# Fitting a nanobody to the strands and loops of a cupin

How does a binder grip a surface where glycines offer little but backbone, and where hydrophobic side chains lie beside charges of both signs? That is the problem posed by this site on a cupin domain-containing protein from Oscillospiraceae. All structures here are computed, and every change in binding is a model's prediction rather than a measurement.

Target: MTLMCIPVGGDIGVEIHPDTDQCIRVEAGRAIVRMGACKDKLEHCHQLAAGDTVFVPCGTWHNICNVGSSPLKLSSIYVPPHHPRGTIHRTKAEAERAEH

Starting nanobody: QVQLQESGGGLVQAGGSLRLSCAAAGRIFSRSNGGWFRQAPGKEREFVGTMIRSDGITYYADSVKGRFIISRDNAKNTVYLQMNSLKPEDTAVYYCAAIGRDRETGEWIEYWGQGTQVTVSS

Predicted starting complex, target first:
Amino acid sequence: MTLMCIPVGGDIGVEIHPDTDQCIRVEAGRAIVRMGACKDKLEHCHQLAAGDTVFVPCGTWHNICNVGSSPLKLSSIYVPPHHPRGTIHRTKAEAERAEH
Amino acid sequence: QVQLQESGGGLVQAGGSLRLSCAAAGRIFSRSNGGWFRQAPGKEREFVGTMIRSDGITYYADSVKGRFIISRDNAKNTVYLQMNSLKPEDTAVYYCAAIGRDRETGEWIEYWGQGTQVTVSS
């Protein structure tokens, strides 16, 4: 689990994780997340408030910008190589809980 | 010490337009996001929009989306806010900001202008 704090008007930078899925939760503040297949064209746009979560599949270009009036606090979890080998999640809810 | 200087504020009728400018010494906006914020009397400062340093992509508050446009002129080290279809609720002191990172320490650096008044009359 990774913790980040982004000042007002700041962004994390355009990123891609080719081999890892990422789950991002807003702990405090307001964000816009943009995602896309191309670095130059982040066409999917989502507003997030505290408590909201976004899933970023591996191989997806993305950026996150603080669009609030206070520091943006994020937590993120990387899901290593699609799930550890031999790990079985019996339900979607259990798989999502394990990733957290 | 980096100084940001806003200009272009004033009194305008509802439905009108204004263009704010934010000039800085050095080349700060080639290394920093150029942001705009505003504060109405008795209210907290709120986000208006920002232009990302690396790719020029802009983010706007919902209240101004489609009416306000941020642009940048790196040769003049200046960021602009074009405000169209102005409404009385846009009345505020408008601040520009340069938000970047120190490359050696990784710490955030924020520079703020002193503000320019925009008043929209009905």

Numbering is sequential along each chain, not by an antibody scheme. Initially, the binder's Asn33 and Thr50 hydrogen-bond to the backbone of target Gly9, its Tyr59 lies against target Ile32, Arg34 and Cys65, and its CDR3 loop covers target Pro7.

## Step 1: R101Y, D102I, I109T

With R101Y, D102I and I109T in CDR3, predicted binding is stronger. None of the original residues holds a steady contact. Of the replacements only Tyr101 does, resting against target Ile12, while binder Phe47 gains a backbone hydrogen bond to target Ser69. An aromatic ring plausibly suits isoleucine better than a charge does, though its contribution is not isolated. All three substitutions are carried forward.

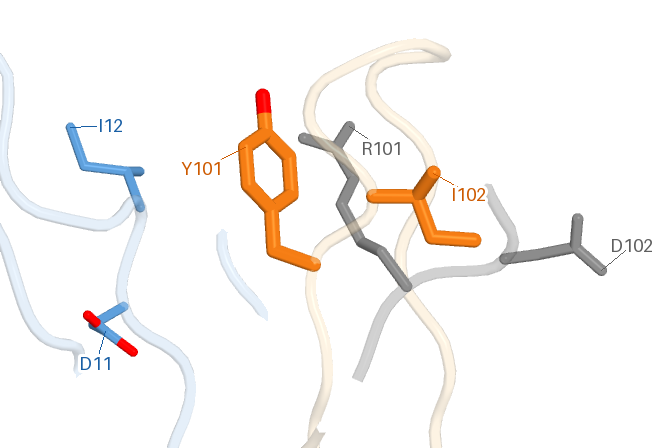
R101Y and D102I near target Asp11 and Ile12, with old side chains gray, new ones orange and target residues blue. Dashes in these pictures mark polar contacts in a single prediction; only those that persist from model to model count as bonds in the text.

## Step 2: I57S, Y59F, W108Y

I57S and Y59F in CDR2, with W108Y in CDR3, score below the best design so far and are dropped. Tyr108 keeps target Ile6 and Pro7 but loses tryptophan's packing against Gly10, Asp11 and Ile12, and its backbone hydrogen bond moves from target Cys5 to Asp11. Phe59 loses target Val67. Reduced coverage may explain the decline.

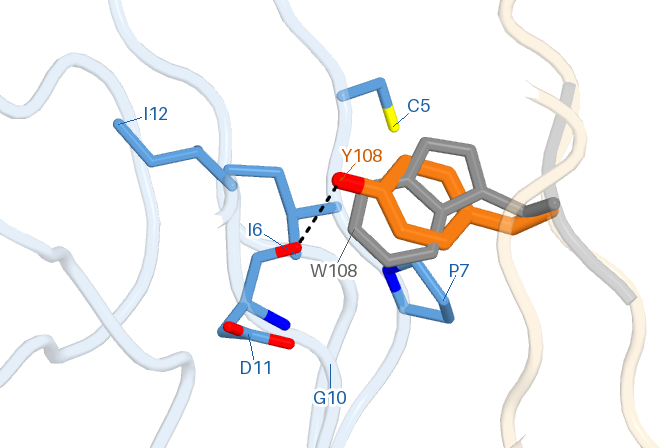
W108Y beside target Cys5, Ile6, Pro7 and Gly10 to Ile12.

## Step 3: I52Y, Y59W, R103Y

Predicted binding is much weaker with I52Y and Y59W in CDR2 and R103Y in CDR3. Tyr52 keeps isoleucine's partners, but Trp59 loses target Arg34 and Cys65. Binder Arg103 donates a hydrogen bond to the backbone of target Ile12 and forms a salt bridge with Glu15; uncharged tyrosine does neither. The set is discarded.

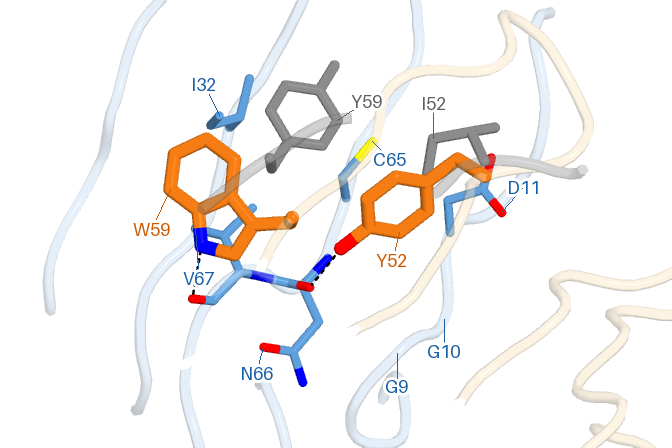
Y59W and I52Y near target Asp11, Ile32, Cys65 and Val67.

## Step 4: I57S, G100V, E104S

The variant combining I57S in CDR2 with G100V and E104S in CDR3 is predicted to bind much more tightly, and becomes the best design so far. Direct contacts do not explain this: Ser57, like isoleucine, only grazes target Arg34, and positions 100 and 104 have no steady partner before or after.

Elsewhere, the backbone of binder Thr58 gains a hydrogen bond to target Arg34, and binder Asp62 regains one to target Gln47, as both also do in step 2. Binder Tyr101 now lies along target Ile6, Pro7 and Asp11 and hydrogen-bonds to the Cys5 backbone. Valine may stiffen CDR3, but no substitution can be credited alone.

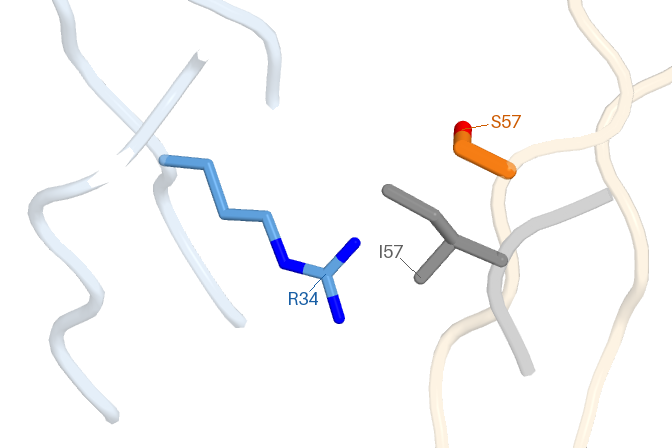
I57S beside target Arg34.

## Step 5: N33F, I99M, Y101S

N33F in CDR1, with I99M and Y101S in CDR3, scores far below the step 4 design. The model cannot place this binder reliably. Phenylalanine lacks the polar group for Asn33's hydrogen bonds to target Gly9 and Asp11, and serine removes the ring at 101; either could matter.

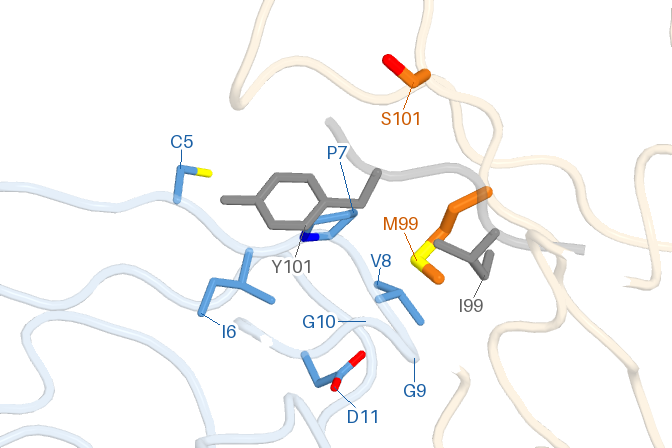
I99M and Y101S along target Cys5 to Asp11.

## Step 6: Y101R, R103K, S104E

Y101R, R103K and S104E in CDR3 make predicted binding much weaker. Arg101 trades tyrosine's broad contact for a hydrogen bond to the backbone of target Ile12. Lys103 keeps the charge but loses target Met4, Ile12 and Glu15, suggesting that arginine's reach and multiple donors count. Glu104 has no steady partner.

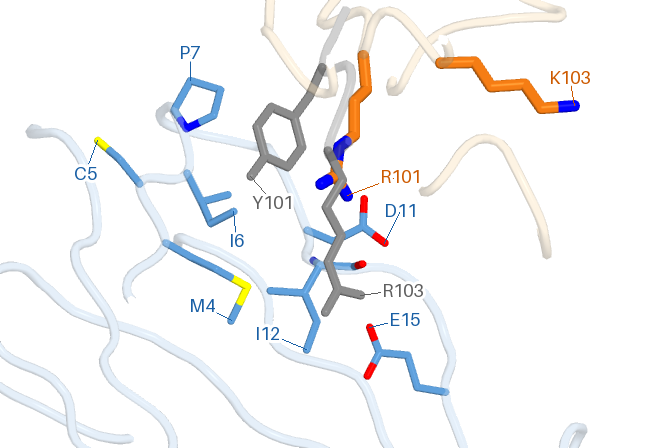
Y101R and R103K near target Met4, Pro7, Ile12 and Glu15.

## Step 7: N33T, T50V, E110R

With N33T in CDR1, T50V in CDR2 and E110R in CDR3, the variant scores far below the best design so far. No dependable pose emerges. Threonine is shorter than asparagine and valine lacks a hydroxyl, so both bonds to target Gly9 are probably at risk. Binder Glu110 only brushes target Pro7 and Val8.

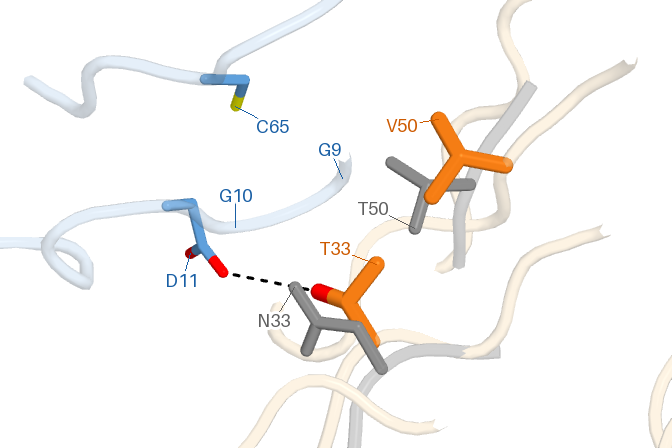
N33T and T50V near target Gly9, Gly10, Asp11 and Cys65.

## Step 8: D55Y, I99L, R103Y

D55Y in CDR2, joined by I99L and R103Y in CDR3, is predicted to bind far more weakly. Its placement is uncertain. Binder Asp55 scarcely meets target Val14, so likelier causes are losing Arg103's charge or reshaping Ile99, which sits against target Pro7 and Val8.

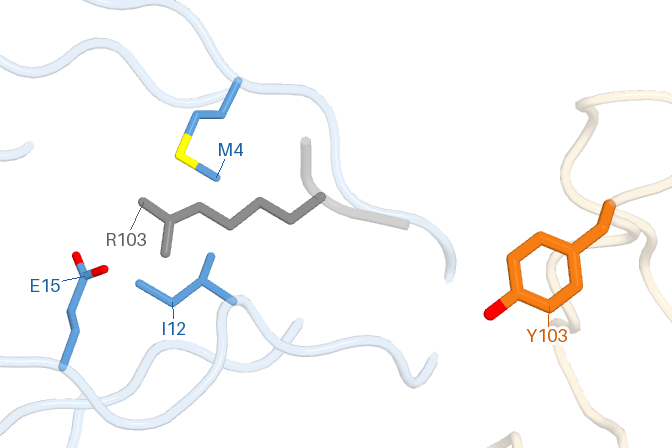
R103Y, overlaid on the earlier pose, near target Met4, Ile12 and Glu15.

## Step 9: Y59F, Y101D, W108R

Predicted binding is far weaker for Y59F in CDR2 with Y101D and W108R in CDR3. Phe59 preserves tyrosine's packing partners. Asp101, however, replaces a well-seated ring with a negative charge close to target Asp11, which probably repels it. Arg108 keeps target Cys5 and Pro7 but loses Pro71.

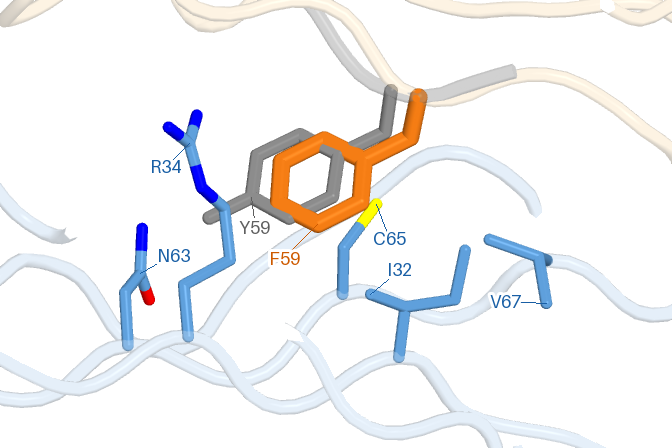
Y59F among target Ile32, Arg34, Asn63, Cys65 and Val67.

## Step 10: N33R, Y59Q, R103S

N33R, Y59Q and R103S, one in each CDR, score far below the best design so far. The model settles on no trustworthy arrangement. Arginine may be too long for Asn33's place beside target Gly9, glutamine offers target Ile32 no ring, and serine cannot form a salt bridge with target Glu15.

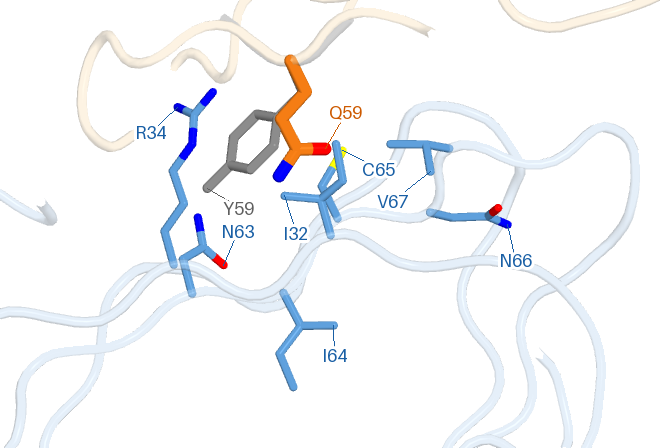
Y59Q, overlaid on the earlier pose, near target Ile32, Arg34 and Cys65.

## Step 11: Y101R, T105I, T109P

The CDR3 substitutions Y101R, T105I and T109P give much weaker predicted binding. Arg101 again bonds only to the backbone of target Ile12, and binder Trp108 loses target Cys5 and Pro7. Pro109 newly touches target Val8, while Ile105 has no steady partner. With Arg103 retained here, the result further suggests that Tyr101 matters.

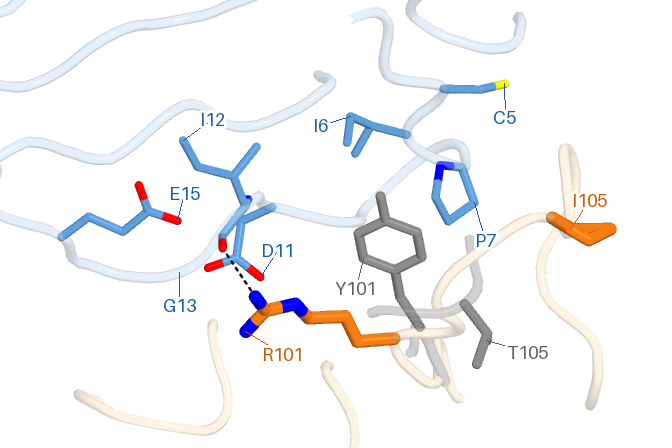
Y101R and T105I near target Cys5 to Pro7, Asp11, Ile12 and Glu15.

## Step 12: I52Y, D55E, S57R

With I52Y, D55E and S57R in CDR2, the nanobody is predicted to bind much more weakly. Tyr52 adds a hydrogen bond to the backbone of target Asn66, and Glu55 pairs with target Arg34 and bonds to Asn63. But Arg57 brings positive charge against that same arginine, the pose shifts, and binder Thr50 and Thr58 lose their hydrogen bonds. The new contacts apparently cannot repay these costs.

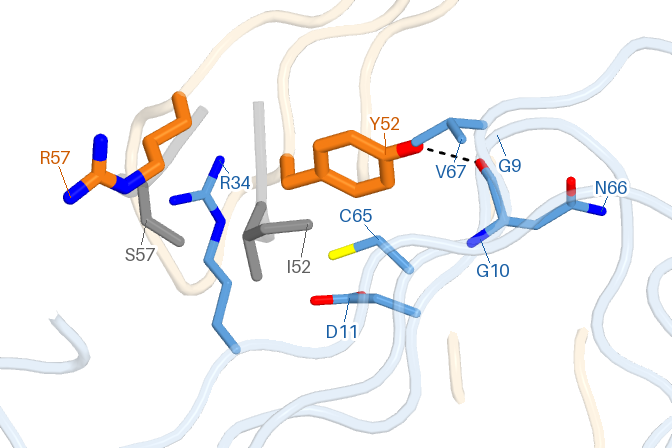
I52Y and S57R near target Asp11, Arg34, Cys65 and Asn66.

## Step 13: T50V, Y101W, R103Y

T50V in CDR2, with Y101W and R103Y in CDR3, scores far below the best design so far. Val50 still touches target Gly9, but without the hydrogen bond. Neither Trp101 nor Tyr103 holds a steady contact, so aromatic bulk alone seems insufficient on this stretch of the target.

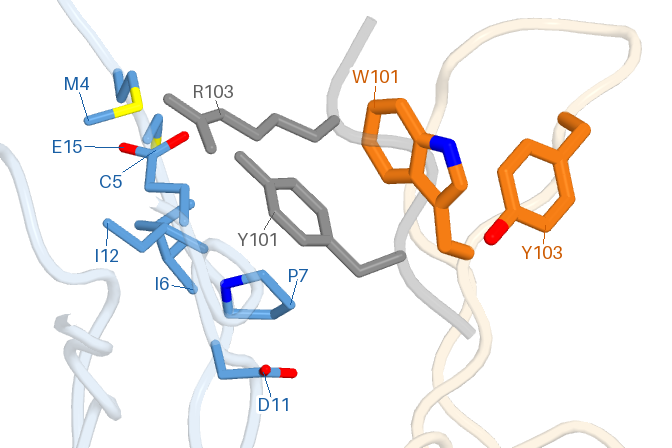
Y101W and R103Y near target Met4 to Pro7, Ile12 and Glu15.

## Step 14: T50I, I52V, Y59R

Predicted binding is much weaker after T50I, I52V and Y59R in CDR2. The binding position is unresolved. Isoleucine removes the hydroxyl facing target Gly9, valine shortens the side chain beside target Asp11, and arginine may repel target Arg34.

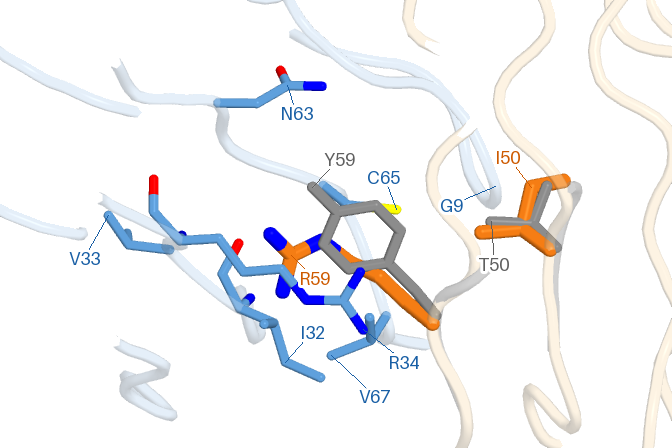
Y59R and T50I, overlaid on the earlier pose, near target Gly9, Ile32 and Arg34.

## Step 15: Y101F, R103E, W108I

Y101F, R103E and W108I in CDR3 yield a variant predicted to bind far more weakly. It has no credible docked structure. Glu103 would plausibly repel target Glu15, Phe101 lacks tyrosine's hydroxyl, and Ile108 offers less surface to target Pro7 and Pro71.

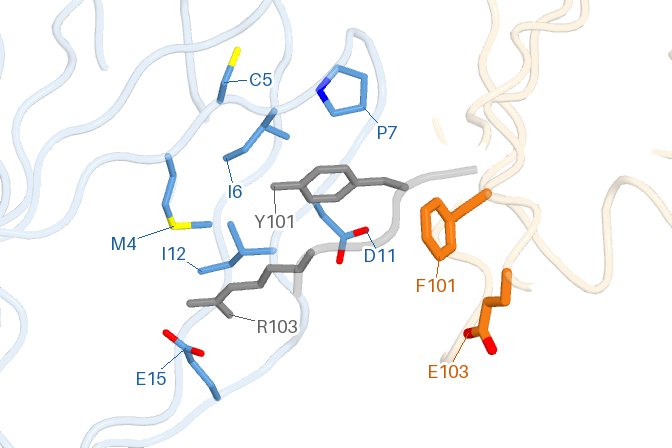
Y101F and R103E, overlaid on the earlier pose, near target Cys5, Ile12 and Glu15.

## Step 16: I99L, Y101N, R103S

The CDR3 combination I99L, Y101N and R103S scores far below the best design so far. Leu99 touches target Gly9 instead of Pro7 and Val8, while the smaller Asn101 and Ser103 lose all steady contact. Binder Trp108 also leaves target Cys5 and Pro71, suggesting that these side chains position one another.

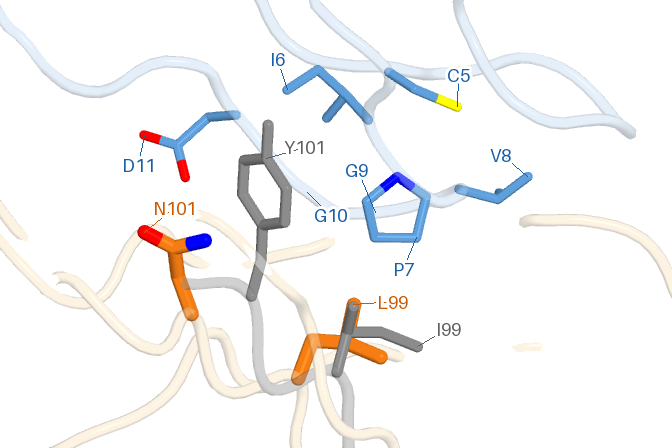
I99L and Y101N along target Cys5 to Asp11.

## Step 17: Y101R, R103K, W108Y

For Y101R, R103K and W108Y in CDR3, predicted binding is far weaker. Arg101 and Lys103 repeat their behavior from step 6. Tyr108 gains target Ile6 and a hydrogen bond to the Asp11 backbone but gives up Cys5 and Pro71, an exchange that does not appear to compensate.

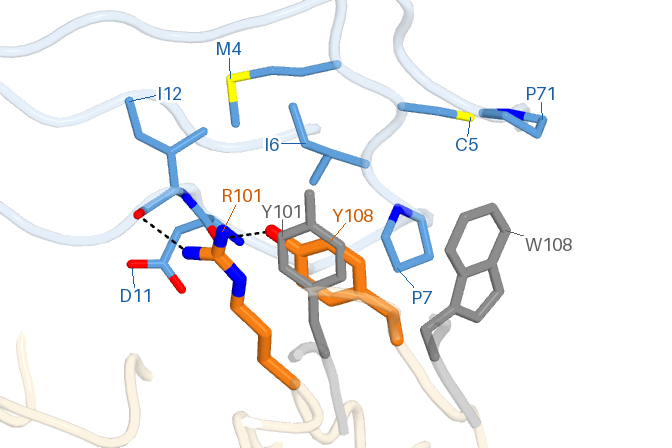
W108Y and Y101R near target Cys5, Pro7, Asp11, Ile12 and Pro71.

## Step 18: I99L, Y101F, W108Y

I99L, Y101F and W108Y in CDR3 are predicted to make the nanobody bind much more weakly. Leu99 again moves to target Gly9, Phe101 has no steady contact, and Tyr108 loses target Cys5 and Pro71. The pose shifts, and binder Arg103 releases target Ile12. Although each change is conservative, exact branching and hydrogen-bonding groups seem to matter here.

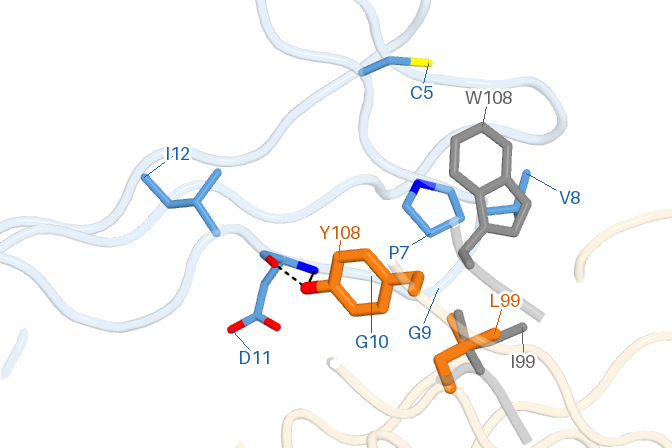
W108Y and I99L near target Cys5 and Pro7 to Ile12.

## Step 19: N33D, T50I, Y59E

N33D in CDR1, with T50I and Y59E in CDR2, scores far below the best design so far. The modelled placement is unreliable. Asp33 would face target Asp11 with like charge, and Ile50 has no side-chain donor for target Gly9. Glu59 might attract target Arg34 but sacrifices the ring against Ile32 and Cys65.

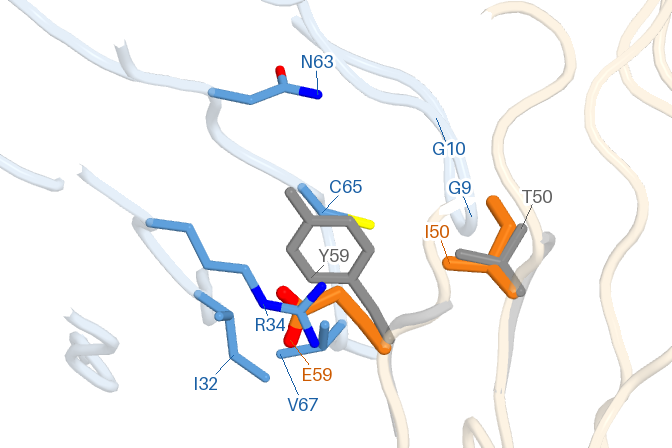
Y59E and T50I, overlaid on the earlier pose, near target Gly9, Ile32, Arg34 and Cys65.

## What this target wants from a binder

The best design overall comes from step 4 and carries I57S, G100V, R101Y, D102I, E104S and I109T. It is predicted to bind much more tightly than the starting nanobody, with a confidently modelled interface.

Final nanobody: QVQLQESGGGLVQAGGSLRLSCAAAGRIFSRSNGGWFRQAPGKEREFVGTMIRSDGSTYYADSVKGRFIISRDNAKNTVYLQMNSLKPEDTAVYYCAAIVYIRSTGEWTEYWGQGTQVTVSS

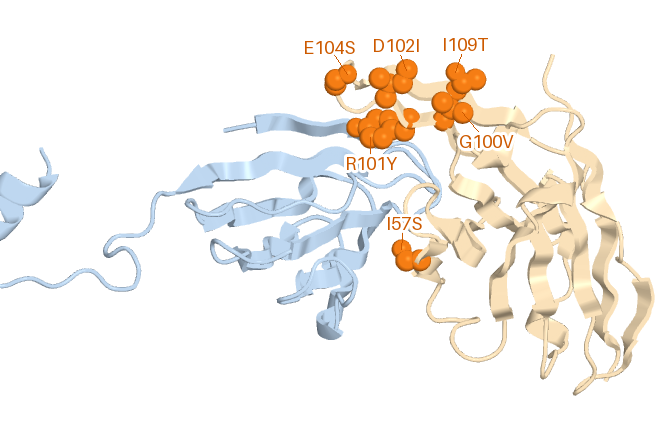
The final complex, with the target pale blue, the binder pale orange and side chains that differ from the start as orange spheres.

Because substitutions come in groups, preferences at single positions are inferences. The predictions favor compact hydrogen-bond donors, binder Asn33 and Thr50, at target Gly9, with Ile52 beside target Asp11. They favor binder Tyr59 over target Ile32, Arg34 and Cys65, and tolerate a small, neutral residue at 57. The framework residues Phe37, Phe47 and Trp112 cover target Val8 and Val67, while binder Asp62 bonds to target Gln47.

In CDR3, the predictions favor branched Ile99 against target Pro7 and Val8, Tyr101 for both its ring and its bond to the target Cys5 backbone, Arg103 for target Ile12 and Glu15, and broad Trp108 against target Pro7 and Pro71. They argue against acids near target Asp11 or Glu15, positive charge near target Arg34, removing the donors at target Gly9, and assuming that a similar side chain can stand in at a closely fitted position.